User: How does a binder grip a site made mostly of loops, where prolines and a tyrosine offer nonpolar surface amid backbone groups and charged side chains? The target is a eukaryotic ChrR-like cupin domain-containing protein, and the design is a 94-residue minibinder.

Target: MKIHANWNAFAAVHFDAARYIPSPAYGVNRFMLDRIGSEKARATTIVQYQPNSKFPEHEHIGGEEFLVLQGTFKDQFGEFPAGTYVRNPIGSKHAPWVDDDGCTIMVKLLQMAETGEGTTSLHINTEKEKSNGTHHKFGTVLDLYKNASTGERVEMCWLKALSYFPEAVDAQGEELFVIAGTLLLGDEAFGPCGWLRIPPIGDVRRSTLRSGPEGAQVYRKTGHLSPSALAMEKIQISDDETN

Starting design: SEEEKRRRFEKLLEEALDVLTEEEKLEFFKSIRVPGAKREAKEFYRNNKGYPGYKERQVKFFLSYIFENEELEMDLDELYELLKEFVEEAERRR

Modelled complex:
């Protein structure tokens, strides 16, 4: 399956809850943002777990990172409420479950390089850590993850109302996911769960990007779409996968 | 219009889910020539068969391969005729 699978092209998705589709796993719905592959997929997806779902222990063969959007994600390492950023490195394992409230996450699968960082997971409650963010004219930026070898950077951004949102310094591709409020790309409005991906070559419309009248909370990932970063990914999805 | 073609296809799909066997559905996923579609469909049937809302979930699962997948090279008219052939063949076998 290929969905927005040209990393050199601009892509954007407006959220529509009617576009959730069932995954092959029962009790799991997916809203696919980008994807290449089938059983093994490099994917960015909004995932909705039904109440009281449990999953067997599994290994993250190409890495997993996600942001909890609603409810609480749980595994043997803890309980992670909405606003928590989780990074499960290549070779890490967990057996996750959710409670009566269910859980919704935004997840990126099979997008990590082997960097020698080991198998210890990272958990950041962004709501608790917001005060440690850097202040700018446009708002607050909290660093979540950075890797000098790949150039990869992950940030949580809280934008003031009607504020220009500048590109990250030395961005090599930029991916934006709206958690709260609105991002405006010119006159086009992206509400919660809206998603934009800007290729490494850039997009002329990026300079128009600003927050809406109530501001915005935005997940930002940069550097992961450069040709060198993509080539360093541990899992390479081939076009010759068969049915 | 494209919207009318989509509605016609979705109506046929709902009918097809009532008359096609699981094996015939898997052959349809193979016939659209999307890598991994048959294998992913087989996993879907293994995990979802017998649960509430199975037919609605099936419709959504089929439509993801048709309307969201960039690997699909068939248009709605071709997909309609292909699915219609599967339904007609299944009806002849009864």
């Amino acid at each position: 399956m290929k969905i927005h699978a040209n990393w050199n092209a601009f892509a954007a998705v407006h959220f529509d809850a009617a576009r959730y589709i069932p995954s092959p796993a029962y009790g799991v719905n997916r809203f696919m943002l980008d994807r290449i592959g089938s059983e093994k997929a490099r994917a960015t997806t909004i995932v909705q777990y039904q109440p009281n779902s449990k999953f067997p222990e599994h290994e993250h063969i190409g890495g997993e990172e996600f942001l909890v959007l609603q409810g609480t994600f749980k595994d043997q390492f803890g309980e992670f409420p909405a606003g928590t950023y989780v990074r499960n490195p290549i070779g890490s394992k967990h057996a996750p479950w959710v409670d009566d409230d269910g859980c919704t996450i935004m997840v990126k699968l099979l997008q990590m390089a082997e960097t020698g960082e080991g198998t210890t997971s990272l958990h950041i409650n962004t709501e608790k850590e917001k005060s440690n963010g850097t202040h700018h004219k446009f708002g607050t930026v909290l660093d979540l993850y950075k890797n000098a070898s790949t150039g990869e950077r992950v940030e949580m951004c809280w934008l003031k109302a009607l504020s220009y949102f500048p590109e990250a310094v030395d961005a090599q591709g930029e991916e934006l996911f709206v958690i709260a409020g609105t991002l405006l790309l010119g006159d086009e409005a992206f509400g919660p769960c809206g998603w934009l991906r800007i290729p490494p070559i850039g997009d002329v419309r990026r300079s128009t990007l600003r927050s809406g009248p109530e501001g915005a909370q935005v997940y930002r990932k940069t550097g992961h779409l450069s040709p060198s970063a993509l080539a360093m990914e541990k899992i390479q999805i081939s076009d010759d996968e068969t049915n | 219009s494209e919207e009318e073609k989509r509605r016609r296809f979705e109506k046929l799909l709902e009918e097809a889910l009532d008359v096609l066997t699981e094996e015939e559905k898997l052959e349809f996923f193979k016939s659209i020539r999307v890598p991994g579609a048959k294998r992913e469909a087989k996993e879907f049937y293994r995990n979802n068969k017998g649960y509430p809302g199975y037919k609605e979930r099936q419709v959504k699962f089929f439509l993801s391969y048709i309307f969201e997948n960039e690997e699909l090279e068939m248009d709605l008219d071709e997909l309609y005729e292909l699915l219609k052939e599967f339904v007609e063949e299944a009806e002849r076998r009864r």

Expert: It has to combine packing with polar partners. Here, binder helices 3 and 4 meet the target loop from I21 to Y26, while binder loops reach both ends of the target chain. Nothing here comes from an assay: all structures and binding effects are computed. Each round mutates the template, meaning the best design so far.

User: Give a verdict on Y51F: tighter, looser, or the same binding?

Expert: Looser, by prediction. Binder Y51 sits in a loop and rests against target Y26. Phenylalanine keeps the ring and removes the hydroxyl, so polarity may help here, but the variant has no reliable pose to show how.

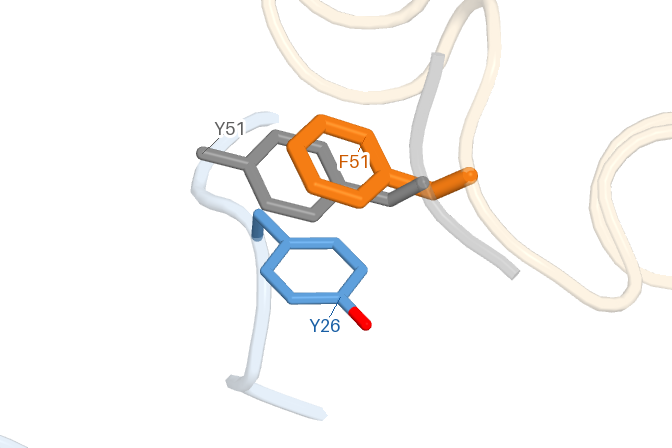
Y51F beside target Y26, with the old side chain gray, the new one orange and the target's residues blue. Each close-up shows one of several predicted models, with close polar atoms joined by dashes; the text follows the consensus of the predictions, so the two can differ.

User: Could E40L weaken the interaction with the target?

Expert: Yes, it is predicted to. E40, on binder helix 3, touches target P24 and forms salt bridges with target R30 and R35. The leucine variant cannot be placed with confidence, but losing the charge that pairs with those arginines is a plausible cost.

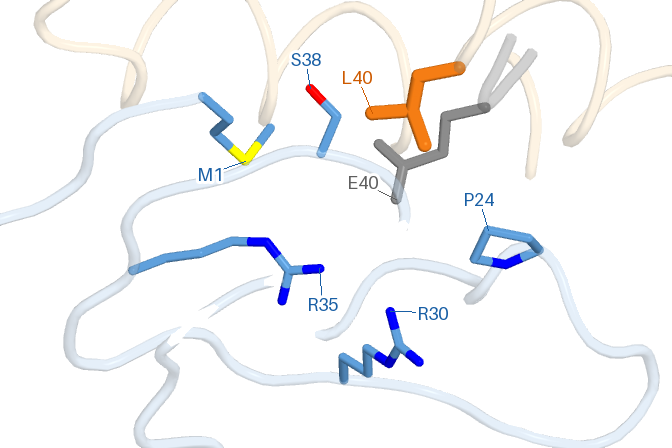
E40L with target P24, R30 and R35.

User: What's the binding outcome of F44K?

Expert: A predicted reduction. F44, on binder helix 3, lies against target P22 and P24, and aromatic rings generally pair well with prolines. A flexible, charged lysine probably covers them poorly, though its placement is uncertain.

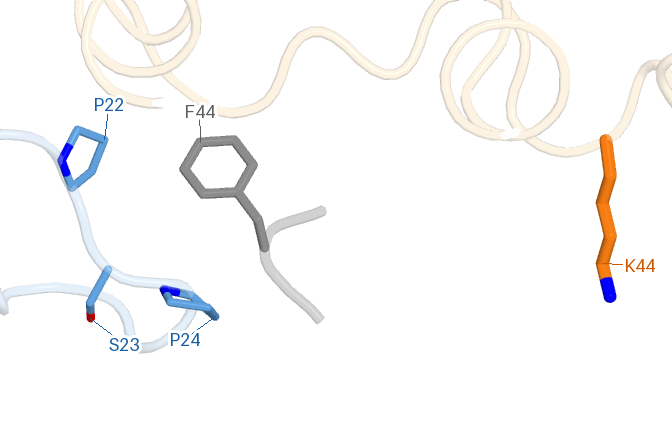
F44K overlaid on the template's pose, with target P22, S23 and P24.

User: Is binding tighter, looser, or the same with F61N?

Expert: Looser, as modelled. F61, on binder helix 4, only grazes target P22 and P24, and the variant lacks a dependable pose, so contacts explain little. The ring may support the binder's own packing in a way that small, polar asparagine cannot.

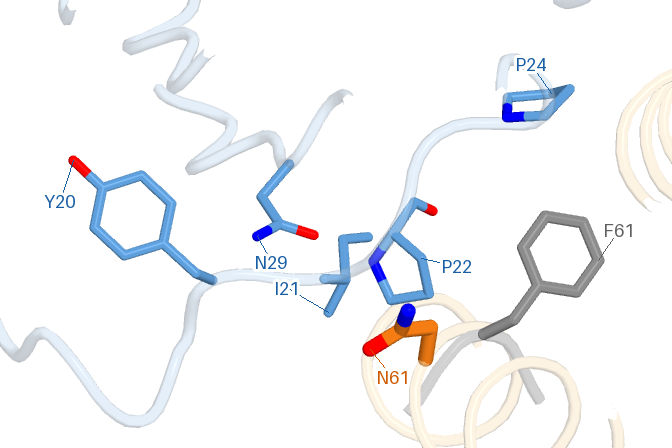
F61N overlaid on the template's pose, near target I21, P22 and P24.

User: Could P35Q weaken the interaction?

Expert: Unlikely; it is predicted to strengthen it, and the variant becomes the template. In this binder loop, proline touches target E241, whereas glutamine touches target N243. Binder E40 gains contact with target S38, and binder F61 settles against target P24, although binder R39 and E71 each lose a hydrogen bond to the target backbone. Releasing proline's backbone constraint may let the interface seat better.

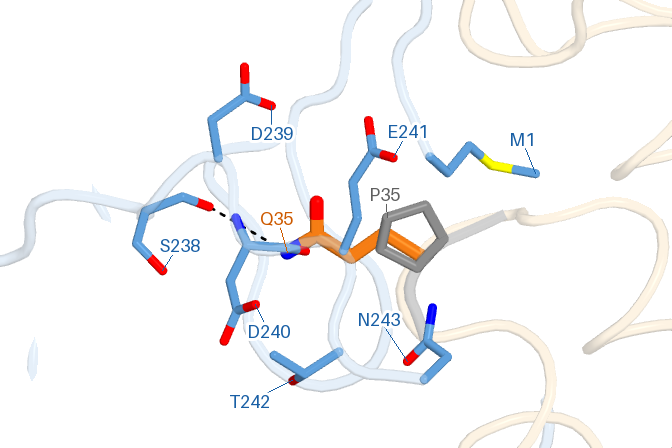
P35Q with target M1 and the stretch from S238 to N243.

User: What does E70R do to binding?

Expert: A large reduction is predicted. Binder loop residue E70 pairs backbone to backbone with target K2, lies against target K2 and I3, and hydrogen bonds to the target backbone at H4 and A5. Arginine yields no trustworthy pose. It probably cannot replace a carboxylate as an acceptor for backbone NH groups.

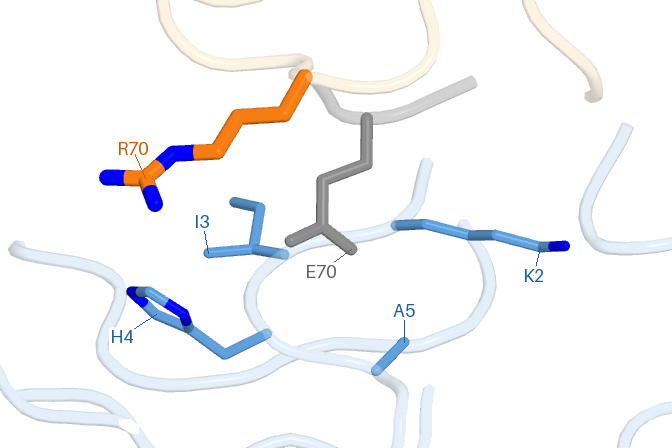
E70R with target K2, I3, H4 and A5.

User: What's the verdict on P52V?

Expert: Much looser, by prediction. Binder loop residue P52 hardly reaches target Y26, and the valine variant's pose is unresolved. That contact does not explain so large an effect; proline may instead hold the loop in shape.

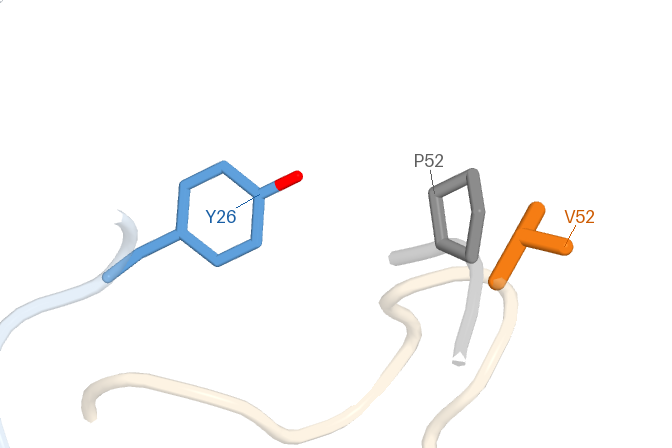
P52V overlaid on the template's pose, beside target Y26.

User: Could F61L weaken binding?

Expert: Yes, and the predicted loss is large. In this template, binder F61 rests on target P24. Leucine gives no reliable pose despite being hydrophobic. Since asparagine also loses, the ring's size and shape seem to matter.

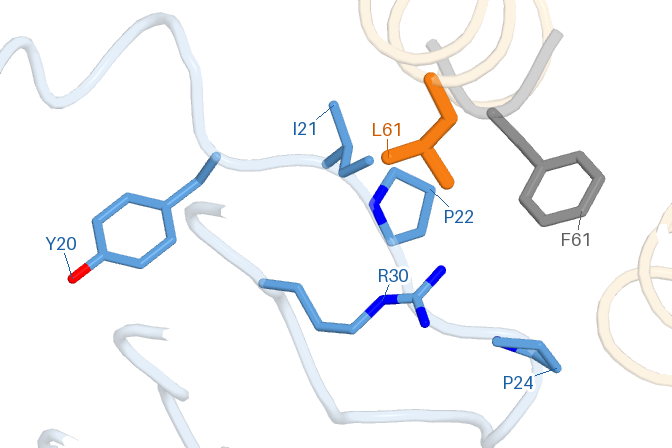
F61L overlaid on the template's pose, near target P22, P24 and R30.

User: What's the binding outcome of N48H with Y51Q?

Expert: A large predicted improvement, and both mutations enter the template. N48, on binder helix 3, hydrogen bonds to the backbone of target P24 and touches target Y26. Histidine keeps both contacts and adds a hydrogen bond to the backbone of target S23. Binder Q51 still meets target Y26, while binder R39 and E40 gain packing against target E39.

Histidine's polar ring may suit a spot offering both backbone groups and a tyrosine, and glutamine keeps a polar tip that phenylalanine lacks. Neither mutation appears alone, so neither can take the credit.

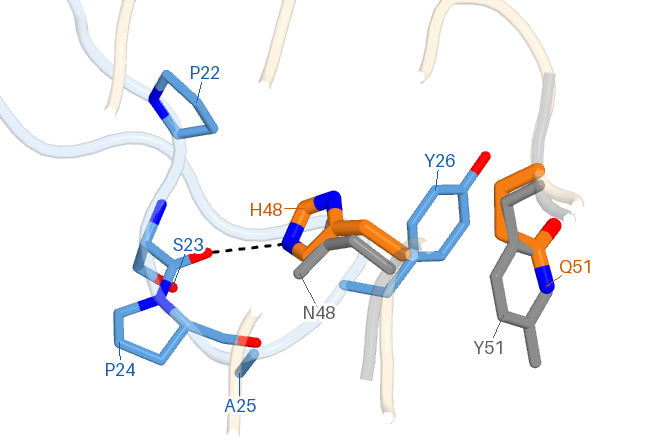
N48H and Y51Q with the target loop from P22 to Y26.

User: Tighter, looser, or the same for E43W with S64V?

Expert: Much looser, as computed. E43, on binder helix 3, touches target P24 and sits near the like charge of target E39; tryptophan contacts both. S64, on binder helix 4, touches target I21, and valine reaches target M1 as well. Meanwhile, binder R39 and E40 lose their packing against target E39. The bulky indole may displace its neighbors, or branched valine may suit the helix poorly, but this round cannot separate the two.

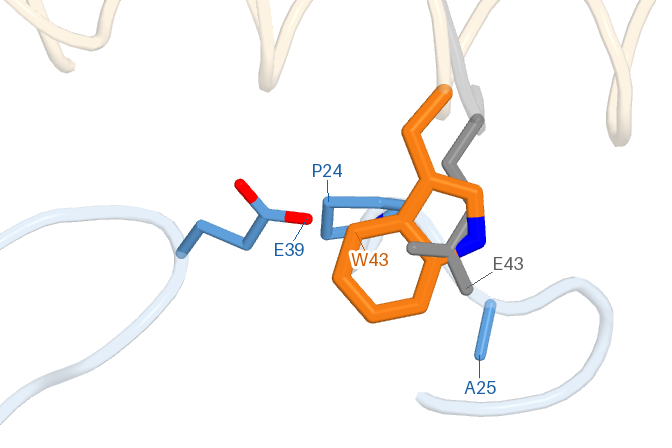
E43W with target P24, A25 and E39.

User: Could F44Y weaken the interaction?

Expert: Yes, weaker binding is expected. Tyrosine covers target P22 and P24 as phenylalanine does. Elsewhere, binder G36 loses its backbone hydrogen bond with target N243, and binder E71 loses hold of target T242. The added hydroxyl may shift how the binder sits; together with F44K, this suggests a preference for a nonpolar ring.

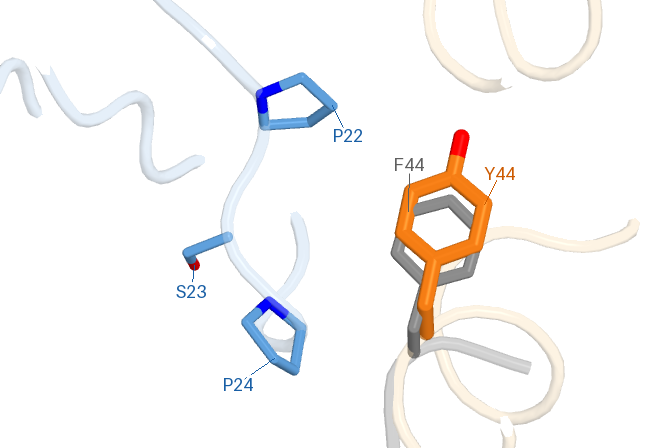
F44Y with target P22, S23 and P24.

User: How does binding fare with E68D and E71V?

Expert: A large reduction is predicted. In this binder loop, E68 forms a salt bridge with target R19, while E71 hydrogen bonds to target M1, T242 and N243 and touches target K2. The variant cannot be positioned reliably. Aspartate has less reach and valine's side chain cannot hydrogen bond, so either or both could be responsible.

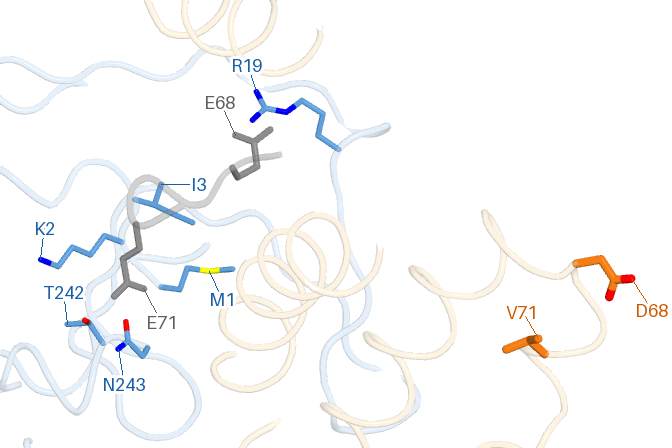
E68D and E71V overlaid on the template's pose, with target M1, K2, R19, T242 and N243.

User: Give a verdict on E70K.

Expert: Much looser, by prediction. Lysine keeps the backbone pairing and packing with target K2, but loses target I3 and the hydrogen bonds to target H4 and A5. New contacts from binder Q35 do not make up the difference. As with arginine, a positive side chain seems ill suited to this stretch of backbone.

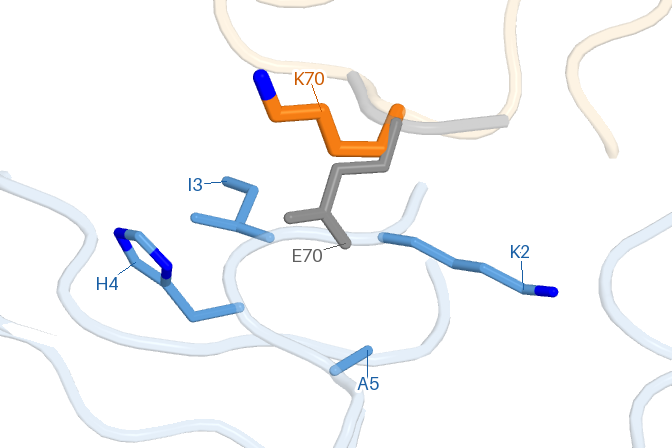
E70K with target K2, I3, H4 and A5.

User: Could E43A weaken binding?

Expert: Unlikely; stronger binding is predicted, and E43A joins the template. Alanine gives up most of the contact with target P24 but removes a negative charge near target E39. Binder Q35 gains a backbone hydrogen bond to target S38, while binder G36, H48 and E71 lose hydrogen bonds to target N243, P24 and T242, respectively. Relief of repulsion may outweigh those losses. Tryptophan also removes the charge, but brings bulk and comes paired with S64V.

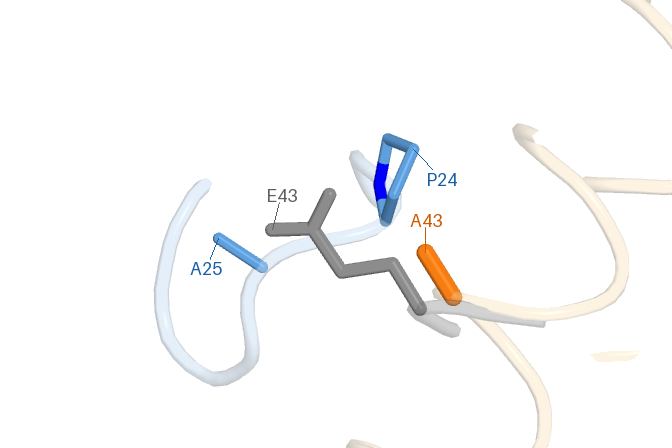
E43A with target P24 and A25.

User: What's the binding outcome of Q35P?

Expert: A predicted reduction. The restored proline touches target T242, but the backbone hydrogen bond to target S38 disappears. Glutamine now outperforms proline in two backgrounds with different contacts, which suggests that loop freedom matters more than any one partner.

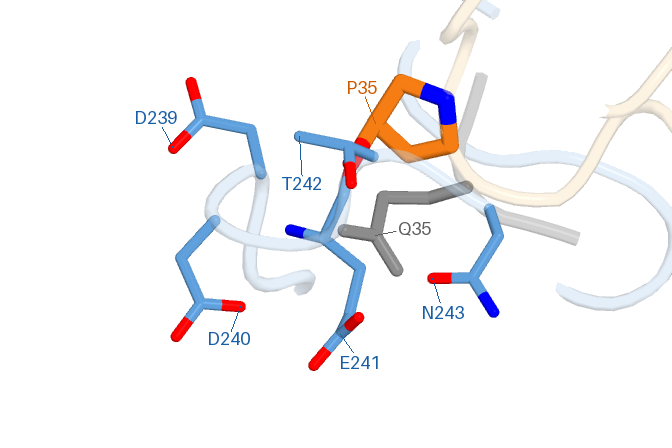
Q35P with the target stretch from D239 to N243.

User: Is K60A tighter, looser, or the same?

Expert: Much looser, as modelled. K60, on binder helix 4, leans on target P22, and alanine still touches it. However, the salt bridge between binder R39 and target E39 is lost. Lysine's long chain may help set the binder's position, though the local contact alone does not explain the drop.

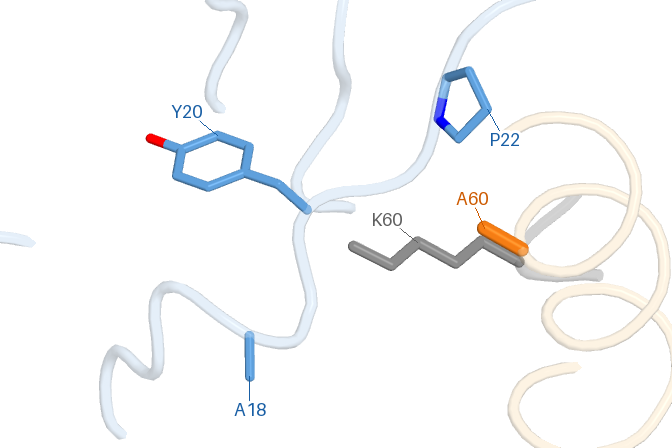
K60A with target A18, Y20 and P22.

User: Could V34Y weaken the interaction?

Expert: Yes, it is predicted to weaken it greatly. Both side chains at this binder loop position touch target M1. Binder G36 regains its backbone bond with target N243, but binder Q35 and E70 lose hydrogen bonds to target S38 and A5, respectively. Making room for the larger ring may disturb both loops.

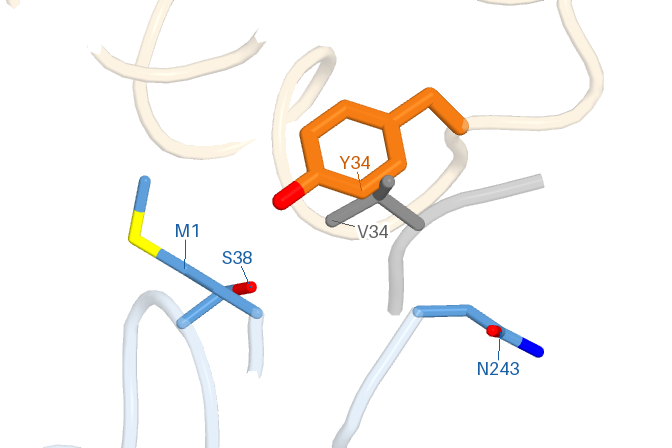
V34Y with target M1, S38 and N243.

User: What does K30M do to binding?

Expert: A reduction is predicted. Neither lysine nor methionine at this position on binder helix 2 makes lasting contact with the target, yet binder Q35 loses its hydrogen bond to target S38. The effect is presumably indirect, and the contacts do not reveal how it arises.

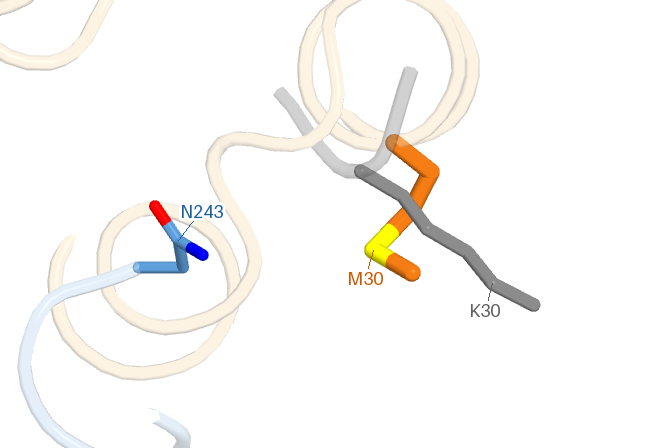
K30M with target N243.

User: Which design comes out best overall?

Expert: The template carrying P35Q, E43A, N48H and Y51Q. It is predicted to bind far better than the start, with a confidently modelled interface.

Final design: SEEEKRRRFEKLLEEALDVLTEEEKLEFFKSIRVQGAKREAKAFYRNHKGQPGYKERQVKFFLSYIFENEELEMDLDELYELLKEFVEEAERRR

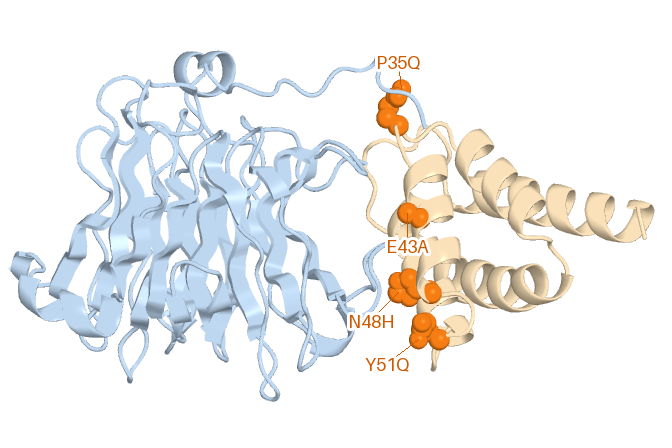
The whole final complex, with the target pale blue, the binder pale orange and side chains that differ from the start as orange spheres.

User: So what does this target want from a binder?

Expert: The predictions favor phenylalanines at binder positions 44 and 61 against the target's proline-rich loop, with the long side chain of binder K60 beside target P22. Around target Y26, they favor the polar binder pair H48 and Q51, followed by proline at 52.

Acidic residues are favored where they have partners: binder E40 at target R30, and binder E70 along the target backbone from K2 to A5. Binder E68 and E71 also look worth keeping, though the evidence covers them only as a pair. At binder position 43, near target E39, small, neutral alanine is preferred.

The predictions argue against a positive charge at binder position 70, a bulky ring at 34, proline at 35 and polar groups at 44. They also counsel care with residues such as binder K30 and P52, which appear to matter despite little or no contact with the target.